# A nanobody against a phage replisome organiser domain

The site on this Megasphaera phage replisome organiser domain protein poses a mixed chemical problem. Tryptophan and proline rings lie among charged side chains and exposed backbone groups, so a binder must cover nonpolar surface without leaving polar atoms stranded.

Target: MSKNKRWYFIKLPEDFLESDPIEWLLTQDEGGNYFSMYILLCKIALNTEGRLVRLLGDVEVPYTPEDLSHKVRMSSSTVKVGVDTLLKAGLLSWIEPQILYITHFEMLVGSETDSARRMRKQRHNASSRASMRKLRAQQRKSLPPGQK

Starting nanobody: EVQLVESGGGLVQAGDSLRLSCTASGRTLRHLSVAWFRQAPGKEREFVSVIIWSDGSTDYADSVRGRFSISADSAKNTVYLQMNSLKPEDTAVYYCAVSNHLLLDFLRKEKYYDHWGQGTQVTVSS

Folding the sequences together gives this model.
Amino acid sequence: MSKNKRWYFIKLPEDFLESDPIEWLLTQDEGGNYFSMYILLCKIALNTEGRLVRLLGDVEVPYTPEDLSHKVRMSSSTVKVGVDTLLKAGLLSWIEPQILYITHFEMLVGSETDSARRMRKQRHNASSRASMRKLRAQQRKSLPPGQK
Amino acid sequence: EVQLVESGGGLVQAGDSLRLSCTASGRTLRHLSVAWFRQAPGKEREFVSVIIWSDGSTDYADSVRGRFSISADSAKNTVYLQMNSLKPEDTAVYYCAVSNHLLLDFLRKEKYYDHWGQGTQVTVSS
Repeated sequence: MSKNKRWYFIKLPEDFLESDPIEWLLTQDEGGNYFSMYILLCKIALNTEGRLVRLLGDVEVPYTPEDLSHKVRMSSSTVKVGVDTLLKAGLLSWIEPQILYITHFEMLVGSETDSARRMRKQRHNASSRASMRKLRAQQRKSLPPGQK
Repeated sequence: EVQLVESGGGLVQAGDSLRLSCTASGRTLRHLSVAWFRQAPGKEREFVSVIIWSDGSTDYADSVRGRFSISADSAKNTVYLQMNSLKPEDTAVYYCAVSNHLLLDFLRKEKYYDHWGQGTQVTVSS
């Protein structure tokens, strides 16, 4: 069966959301908009291991502010200021010449296979049925490791 | 991956000067904040000074302000700490560290530094 495709997602742990960079960002003028931008940039970088690049075959081409403007649906001027703000907070960083990177992306990304996703859904549905019937059969859940 | 090498430490007498160097390889420092921390025997590591390379902003611990000066040389990918009017209290292992954060408010806290050098000993005799 070719149904074991791996799905990626972004984790937002409580201690990250309460961190100094996030708190500082949210106090800035337009801070909520820049937080939304950060989340969208994380999504864009899911398939490129945190690097904000377009893949053309084996070649990575850095996104321009104009490229990112279209992908996050914000003006180019908003993207330029937002990226600078995210860089100041250390939520983005530069790697290689001119490649933006999601700082500590490996701590933010999670993944699961289709099989694991189906197992999680089954445990969730069993818990809901058990609540209505007052009878339980439970499977243990593994939390993603909270590595730094 | 960045590697940091400190140099310039040694044994000096109170009132003397030393200049420490921190040279990076593997990555340019020009997008980073570079700091010096120090650890005296039996004490916790403490902030000494930081420079934000991109805008030249600097900060200093109160104990060294006016005596120490941090600077950067882009041609050599190197940050310097000029230490003047040294006191026995300055005796410590001095560490260079880098951060992706570019705000002075964060940069006194060692938790925001991802890469550290091995340190260089500075000993100031009275």

Numbering runs sequentially along each chain, not by an antibody scheme. Every structure and outcome here is computed, not measured.

The nanobody starts with CDR3 lying across the target's Asp20, Pro21, Trp24 and Lys88 to Gly90, and reaching its Ser93 and His104. CDR1 meets the target's Trp94. Each mutant makes one swap in the incumbent, the best design so far.

## CDR3 beside the target's Trp24 and Lys88

According to the prediction, L103V in CDR3 binds the target better than the starting design. Valine rests against the target's Trp24 and Lys88 just as leucine does, and the binder's Tyr112 gains a hydrogen bond to the backbone of target Asp20. The shorter side chain may let the loop settle closer. This mutant becomes the incumbent.

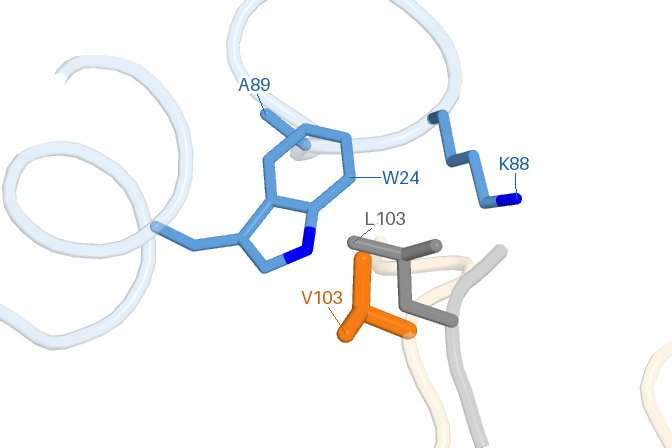
L103V beside target Trp24, Lys88 and Ala89, with the old side chain gray, the new one orange and target residues blue. Here and below, any dashes link polar atoms that lie close in one sampled model; the text goes by what most predictions agree on, which may be fewer bonds.

With V103T, predicted affinity is far lower than the incumbent's. The valine contacts with target Trp24 and Lys88 give way to a complex that cannot be modeled reliably. Threonine has nearly valine's shape, so the likely cost is a hydroxyl where a methyl meets nonpolar surface.

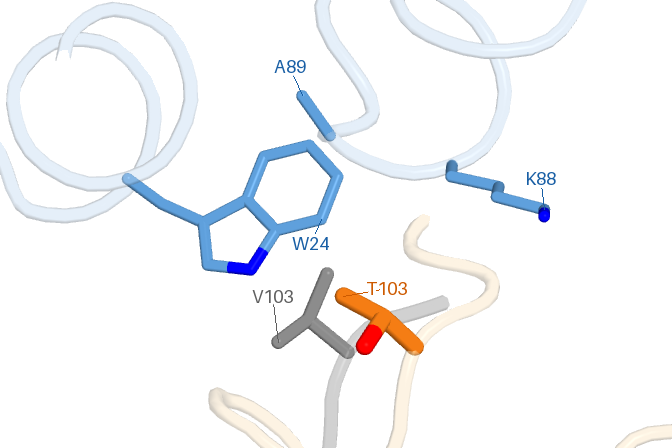
V103T with target Trp24, Lys88 and Ala89.

When V103F is modeled, the complex is greatly destabilized. Again no dependable binding arrangement emerges. Phenylalanine is hydrophobic, but its ring probably exceeds the room beside target Trp24 and Lys88. Val103 stays in the binder.

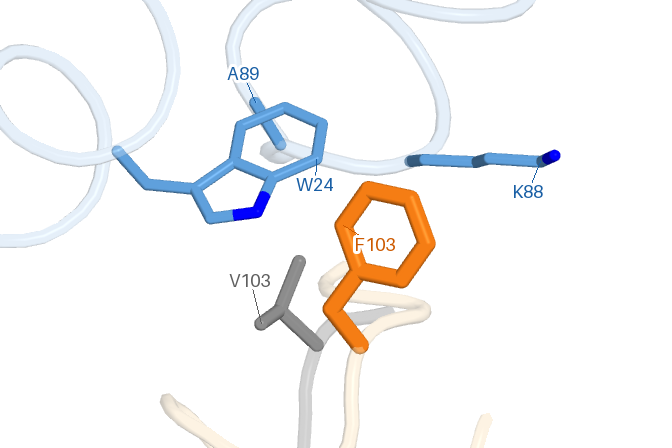
V103F with target Trp24, Lys88 and Ala89.

## CDR3 across the target's helices and strand

The model estimates that N100L sharply diminishes binding. In the incumbent, this CDR3 asparagine lies against the target's Ser93 and Thr103, whereas leucine keeps only Ser93. An amide plausibly suits these hydroxyl-bearing neighbors better than a hydrocarbon of similar size.

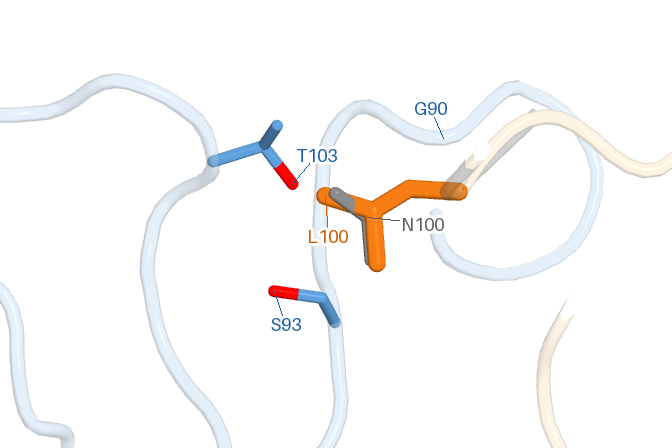
N100L with target Gly90, Ser93 and Thr103.

Y112Q, also in CDR3, is predicted to bind far worse than the incumbent. Tyrosine hydrogen-bonds to target Asp20, including its backbone, while leaning on both Asp20 and Pro21. With glutamine, the nanobody's placement becomes uncertain. An amide can donate hydrogen bonds, but it probably cannot replace the ring.

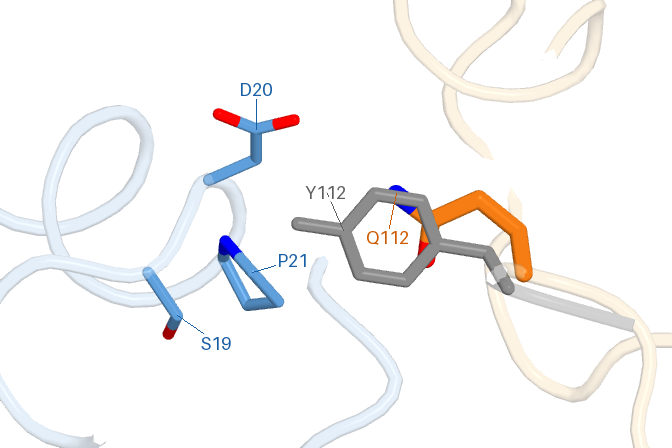
Y112Q with target Ser19, Asp20 and Pro21.

The computed affinity of H101F, in CDR3, is lower than the incumbent's. Histidine touches target Pro21 and Gly90 and hydrogen-bonds to the backbone of Ala89. Phenylalanine contacts all three but cannot make that bond. The binder also loses the Asn100 contact with target Ser93 and the Tyr112 bond to the Asp20 backbone, suggesting that the larger ring displaces the loop.

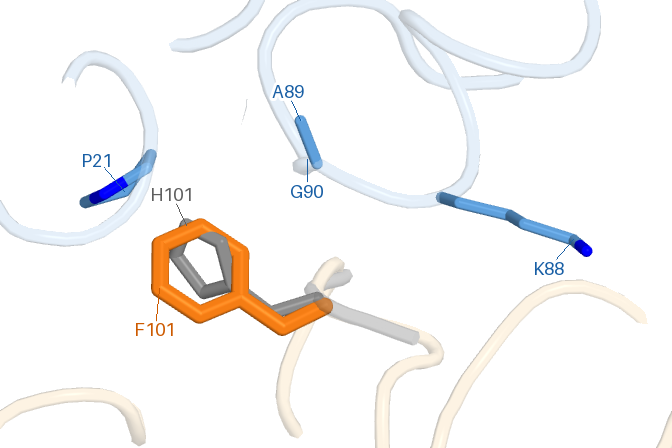
H101F with target Pro21, Lys88, Ala89 and Gly90.

Modeling K109R destabilizes the complex. Lysine and arginine both form a salt bridge from this CDR3 position to target Asp20, so the contacts do not explain the loss. Keeping the charge is not enough here.

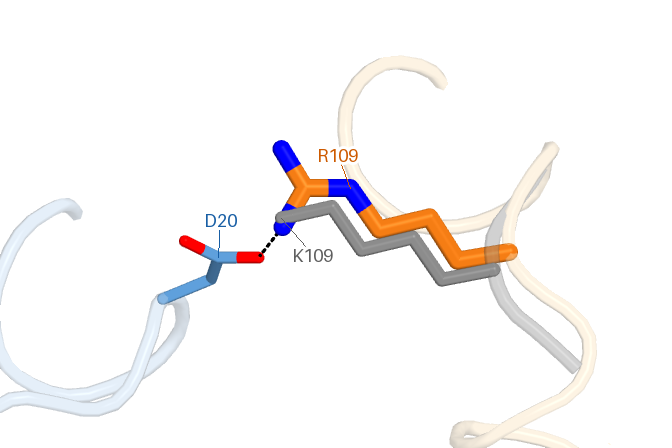
K109R with target Asp20.

The model estimates that Y112G greatly weakens binding. Glycine removes both the hydroxyl and the ring that engage target Asp20 and Pro21, and no trustworthy complex results. Its added backbone freedom may also loosen CDR3.

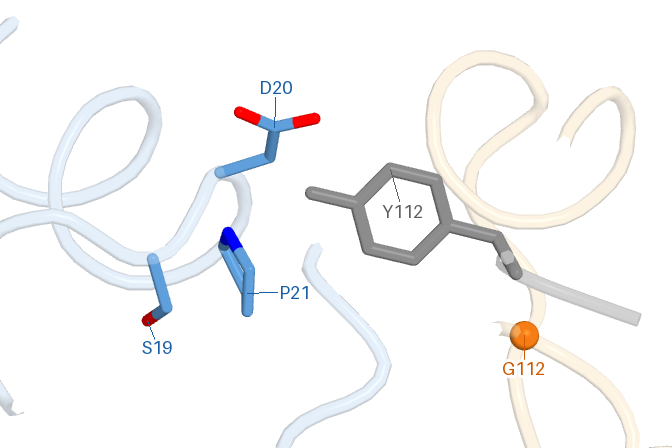
Y112G with target Ser19, Asp20 and Pro21.

According to the prediction, D114Q binds far worse than the incumbent. The aspartate, near the end of CDR3, hydrogen-bonds to target His104, which glutamine only grazes. A short carboxylate seems better placed to accept a bond from the imidazole than a longer, neutral amide.

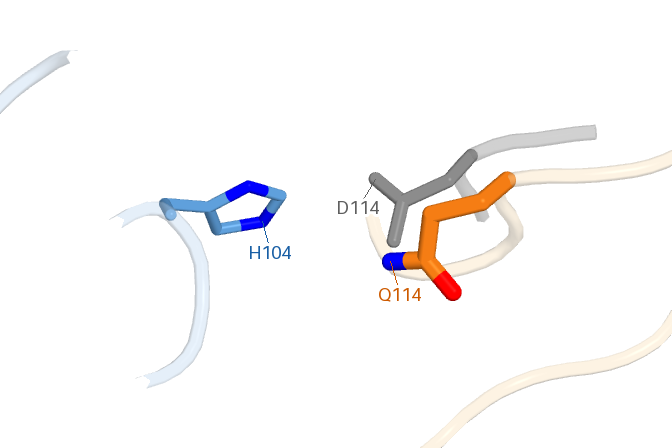
D114Q with target His104.

For H101I, predicted affinity is higher than the incumbent's. Isoleucine gives up histidine's hydrogen bond to the backbone of target Ala89 and only brushes Pro21, Lys88, Ala89 and Gly90. The contacts do not account for the gain. Given the phenylalanine result, a nonpolar side chain without a ring may simply be easier to accommodate. This mutant, carrying L103V and H101I, becomes the incumbent.

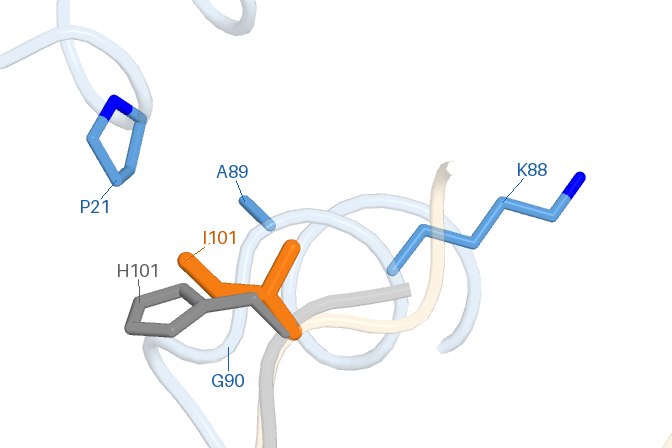
H101I with target Pro21, Lys88, Ala89 and Gly90.

## CDR1 and CDR3 around the site

When R27Q is modeled in CDR1, the complex is essentially unaffected. Arginine hydrogen-bonds to the backbone of target Trp94, while glutamine makes only glancing contact. That bond apparently contributes little, perhaps because water can replace it. The incumbent keeps Arg27.

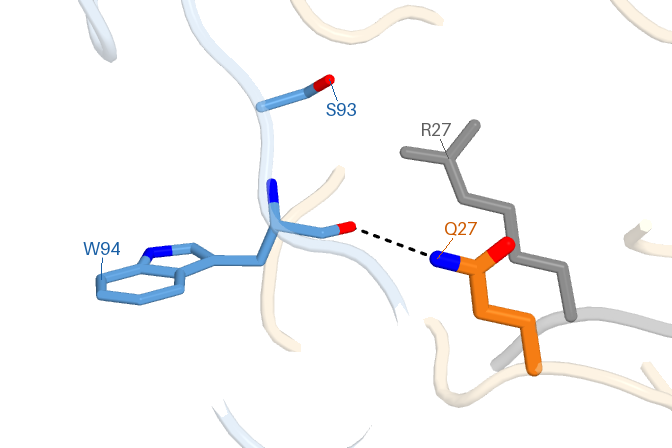
R27Q with target Ser93 and Trp94.

The model estimates that F106N severely diminishes binding. This CDR3 phenylalanine covers target Asp20, Pro21 and Trp24, and with asparagine the nanobody finds no well-defined position. A small amide is presumably a poor cover for the proline and tryptophan rings.

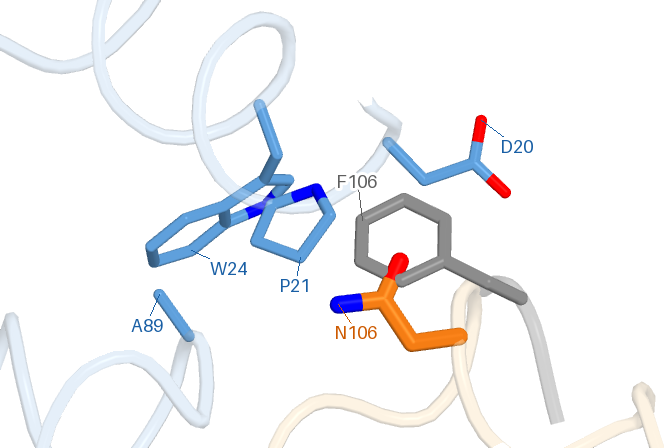
F106N with target Asp20, Pro21, Trp24 and Ala89.

D114V is predicted to bind worse than the incumbent. Aspartate now both hydrogen-bonds to target His104 and rests against it, whereas valine, with no polar group, hardly reaches it. Both replacements tried here lose the hydrogen bond, which points to the value of the carboxylate.

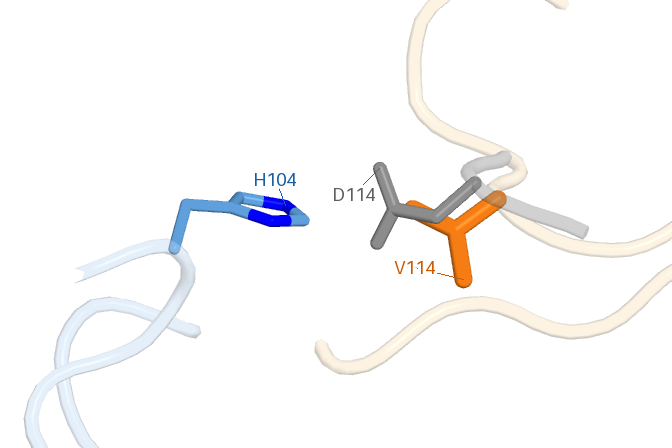
D114V with target His104.

With D105Y in CDR3, computed affinity is far lower than the incumbent's. Aspartate only skims target Trp24, and tyrosine makes no lasting target contact, yet the binder's Tyr112 loses its bond to the Asp20 backbone. The effect is probably indirect: Asp105 may help shape the loop, or the bulky ring may distort it.

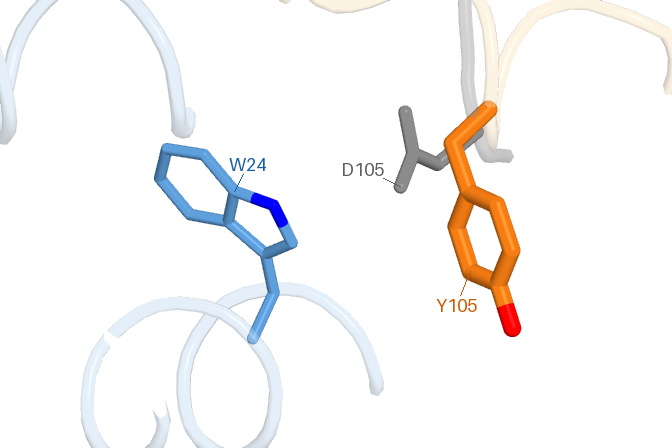
D105Y with target Trp24.

In the model, F106H strongly destabilizes the complex. Phenylalanine's contacts with target Asp20, Pro21 and Trp24 give way to an unreliable placement. Histidine is aromatic but smaller and more polar, so, taken with asparagine, it suggests a need for broad hydrophobic surface.

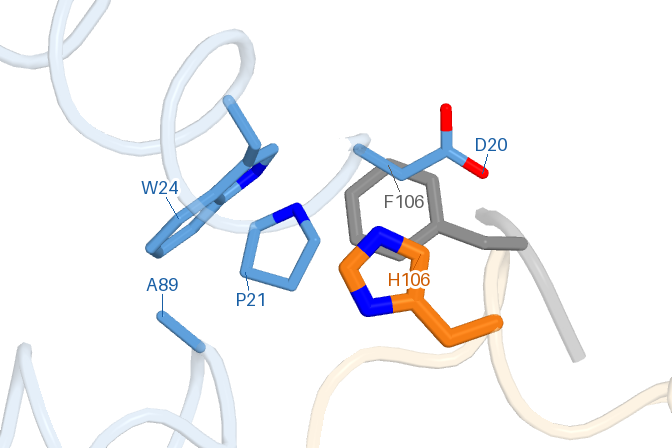
F106H with target Asp20, Pro21, Trp24 and Ala89.

The model estimates that R30Q leaves binding about the same. This CDR1 arginine has only marginal contact with target Glu96, and glutamine has no persistent partner. The opposite charges seem too loosely paired to matter. Arg30 is retained.

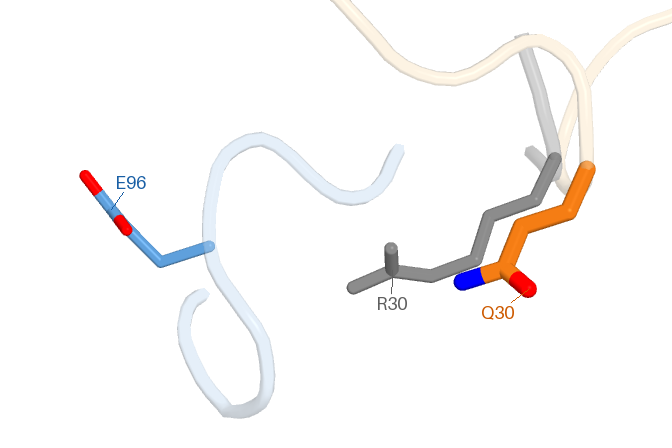
R30Q with target Glu96.

According to the prediction, Y112K binds far worse than the incumbent. Lysine still touches target Asp20 and forms a salt bridge with it, but loses tyrosine's backbone hydrogen bond and its contact with Pro21. As with glutamine and glycine, the missing ring and its well-placed hydroxyl are the likely cause.

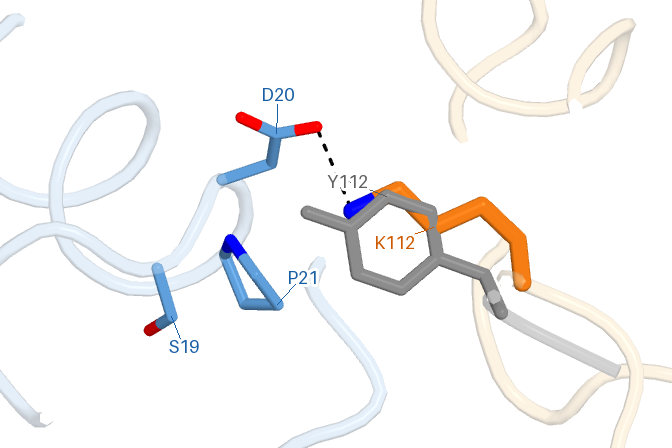
Y112K with target Ser19, Asp20 and Pro21.

## The whole interface

The best design carries L103V and H101I. It is predicted to bind far better than the starting nanobody, and its interface is modeled with confidence.

Final nanobody: EVQLVESGGGLVQAGDSLRLSCTASGRTLRHLSVAWFRQAPGKEREFVSVIIWSDGSTDYADSVRGRFSISADSAKNTVYLQMNSLKPEDTAVYYCAVSNILVLDFLRKEKYYDHWGQGTQVTVSS

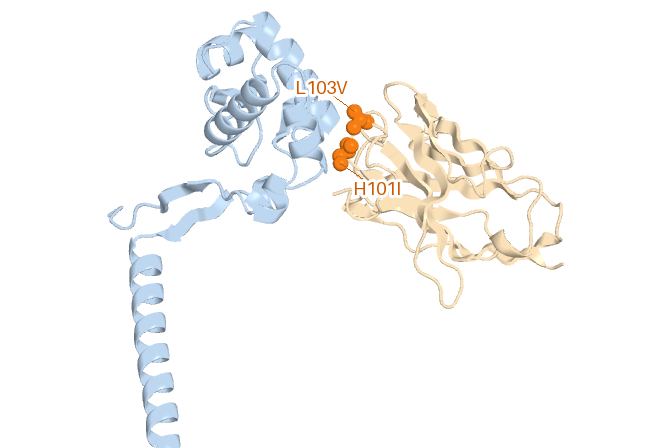
The final complex, with the target pale blue, the binder pale orange and side chains that differ from the start as orange spheres.

The predictions favor an interface carried by CDR3. Against the target's Asp20, Pro21 and Trp24, they favor a hydrophobic ring at binder position 106 and tyrosine at 112, which combines a ring with hydrogen bonding. Binder position 103 does best with compact, nonpolar valine against target Trp24 and Lys88, and position 101 with isoleucine rather than either ring tried.

For the polar contacts, the predictions favor the binder's Lys109 opposite target Asp20, Asp114 opposite His104, and Asn100 beside Ser93 and Thr103. The binder's Leu102, which pairs backbone to backbone with target Lys88, and His31, which lies against Trp94, remain untested. CDR1 positions 27 and 30 each tolerate glutamine.

The predictions disfavor polar replacements at binder positions 103 and 106, bulky aromatic rings at 101, 103 and 105, and trading Tyr112 for a salt bridge.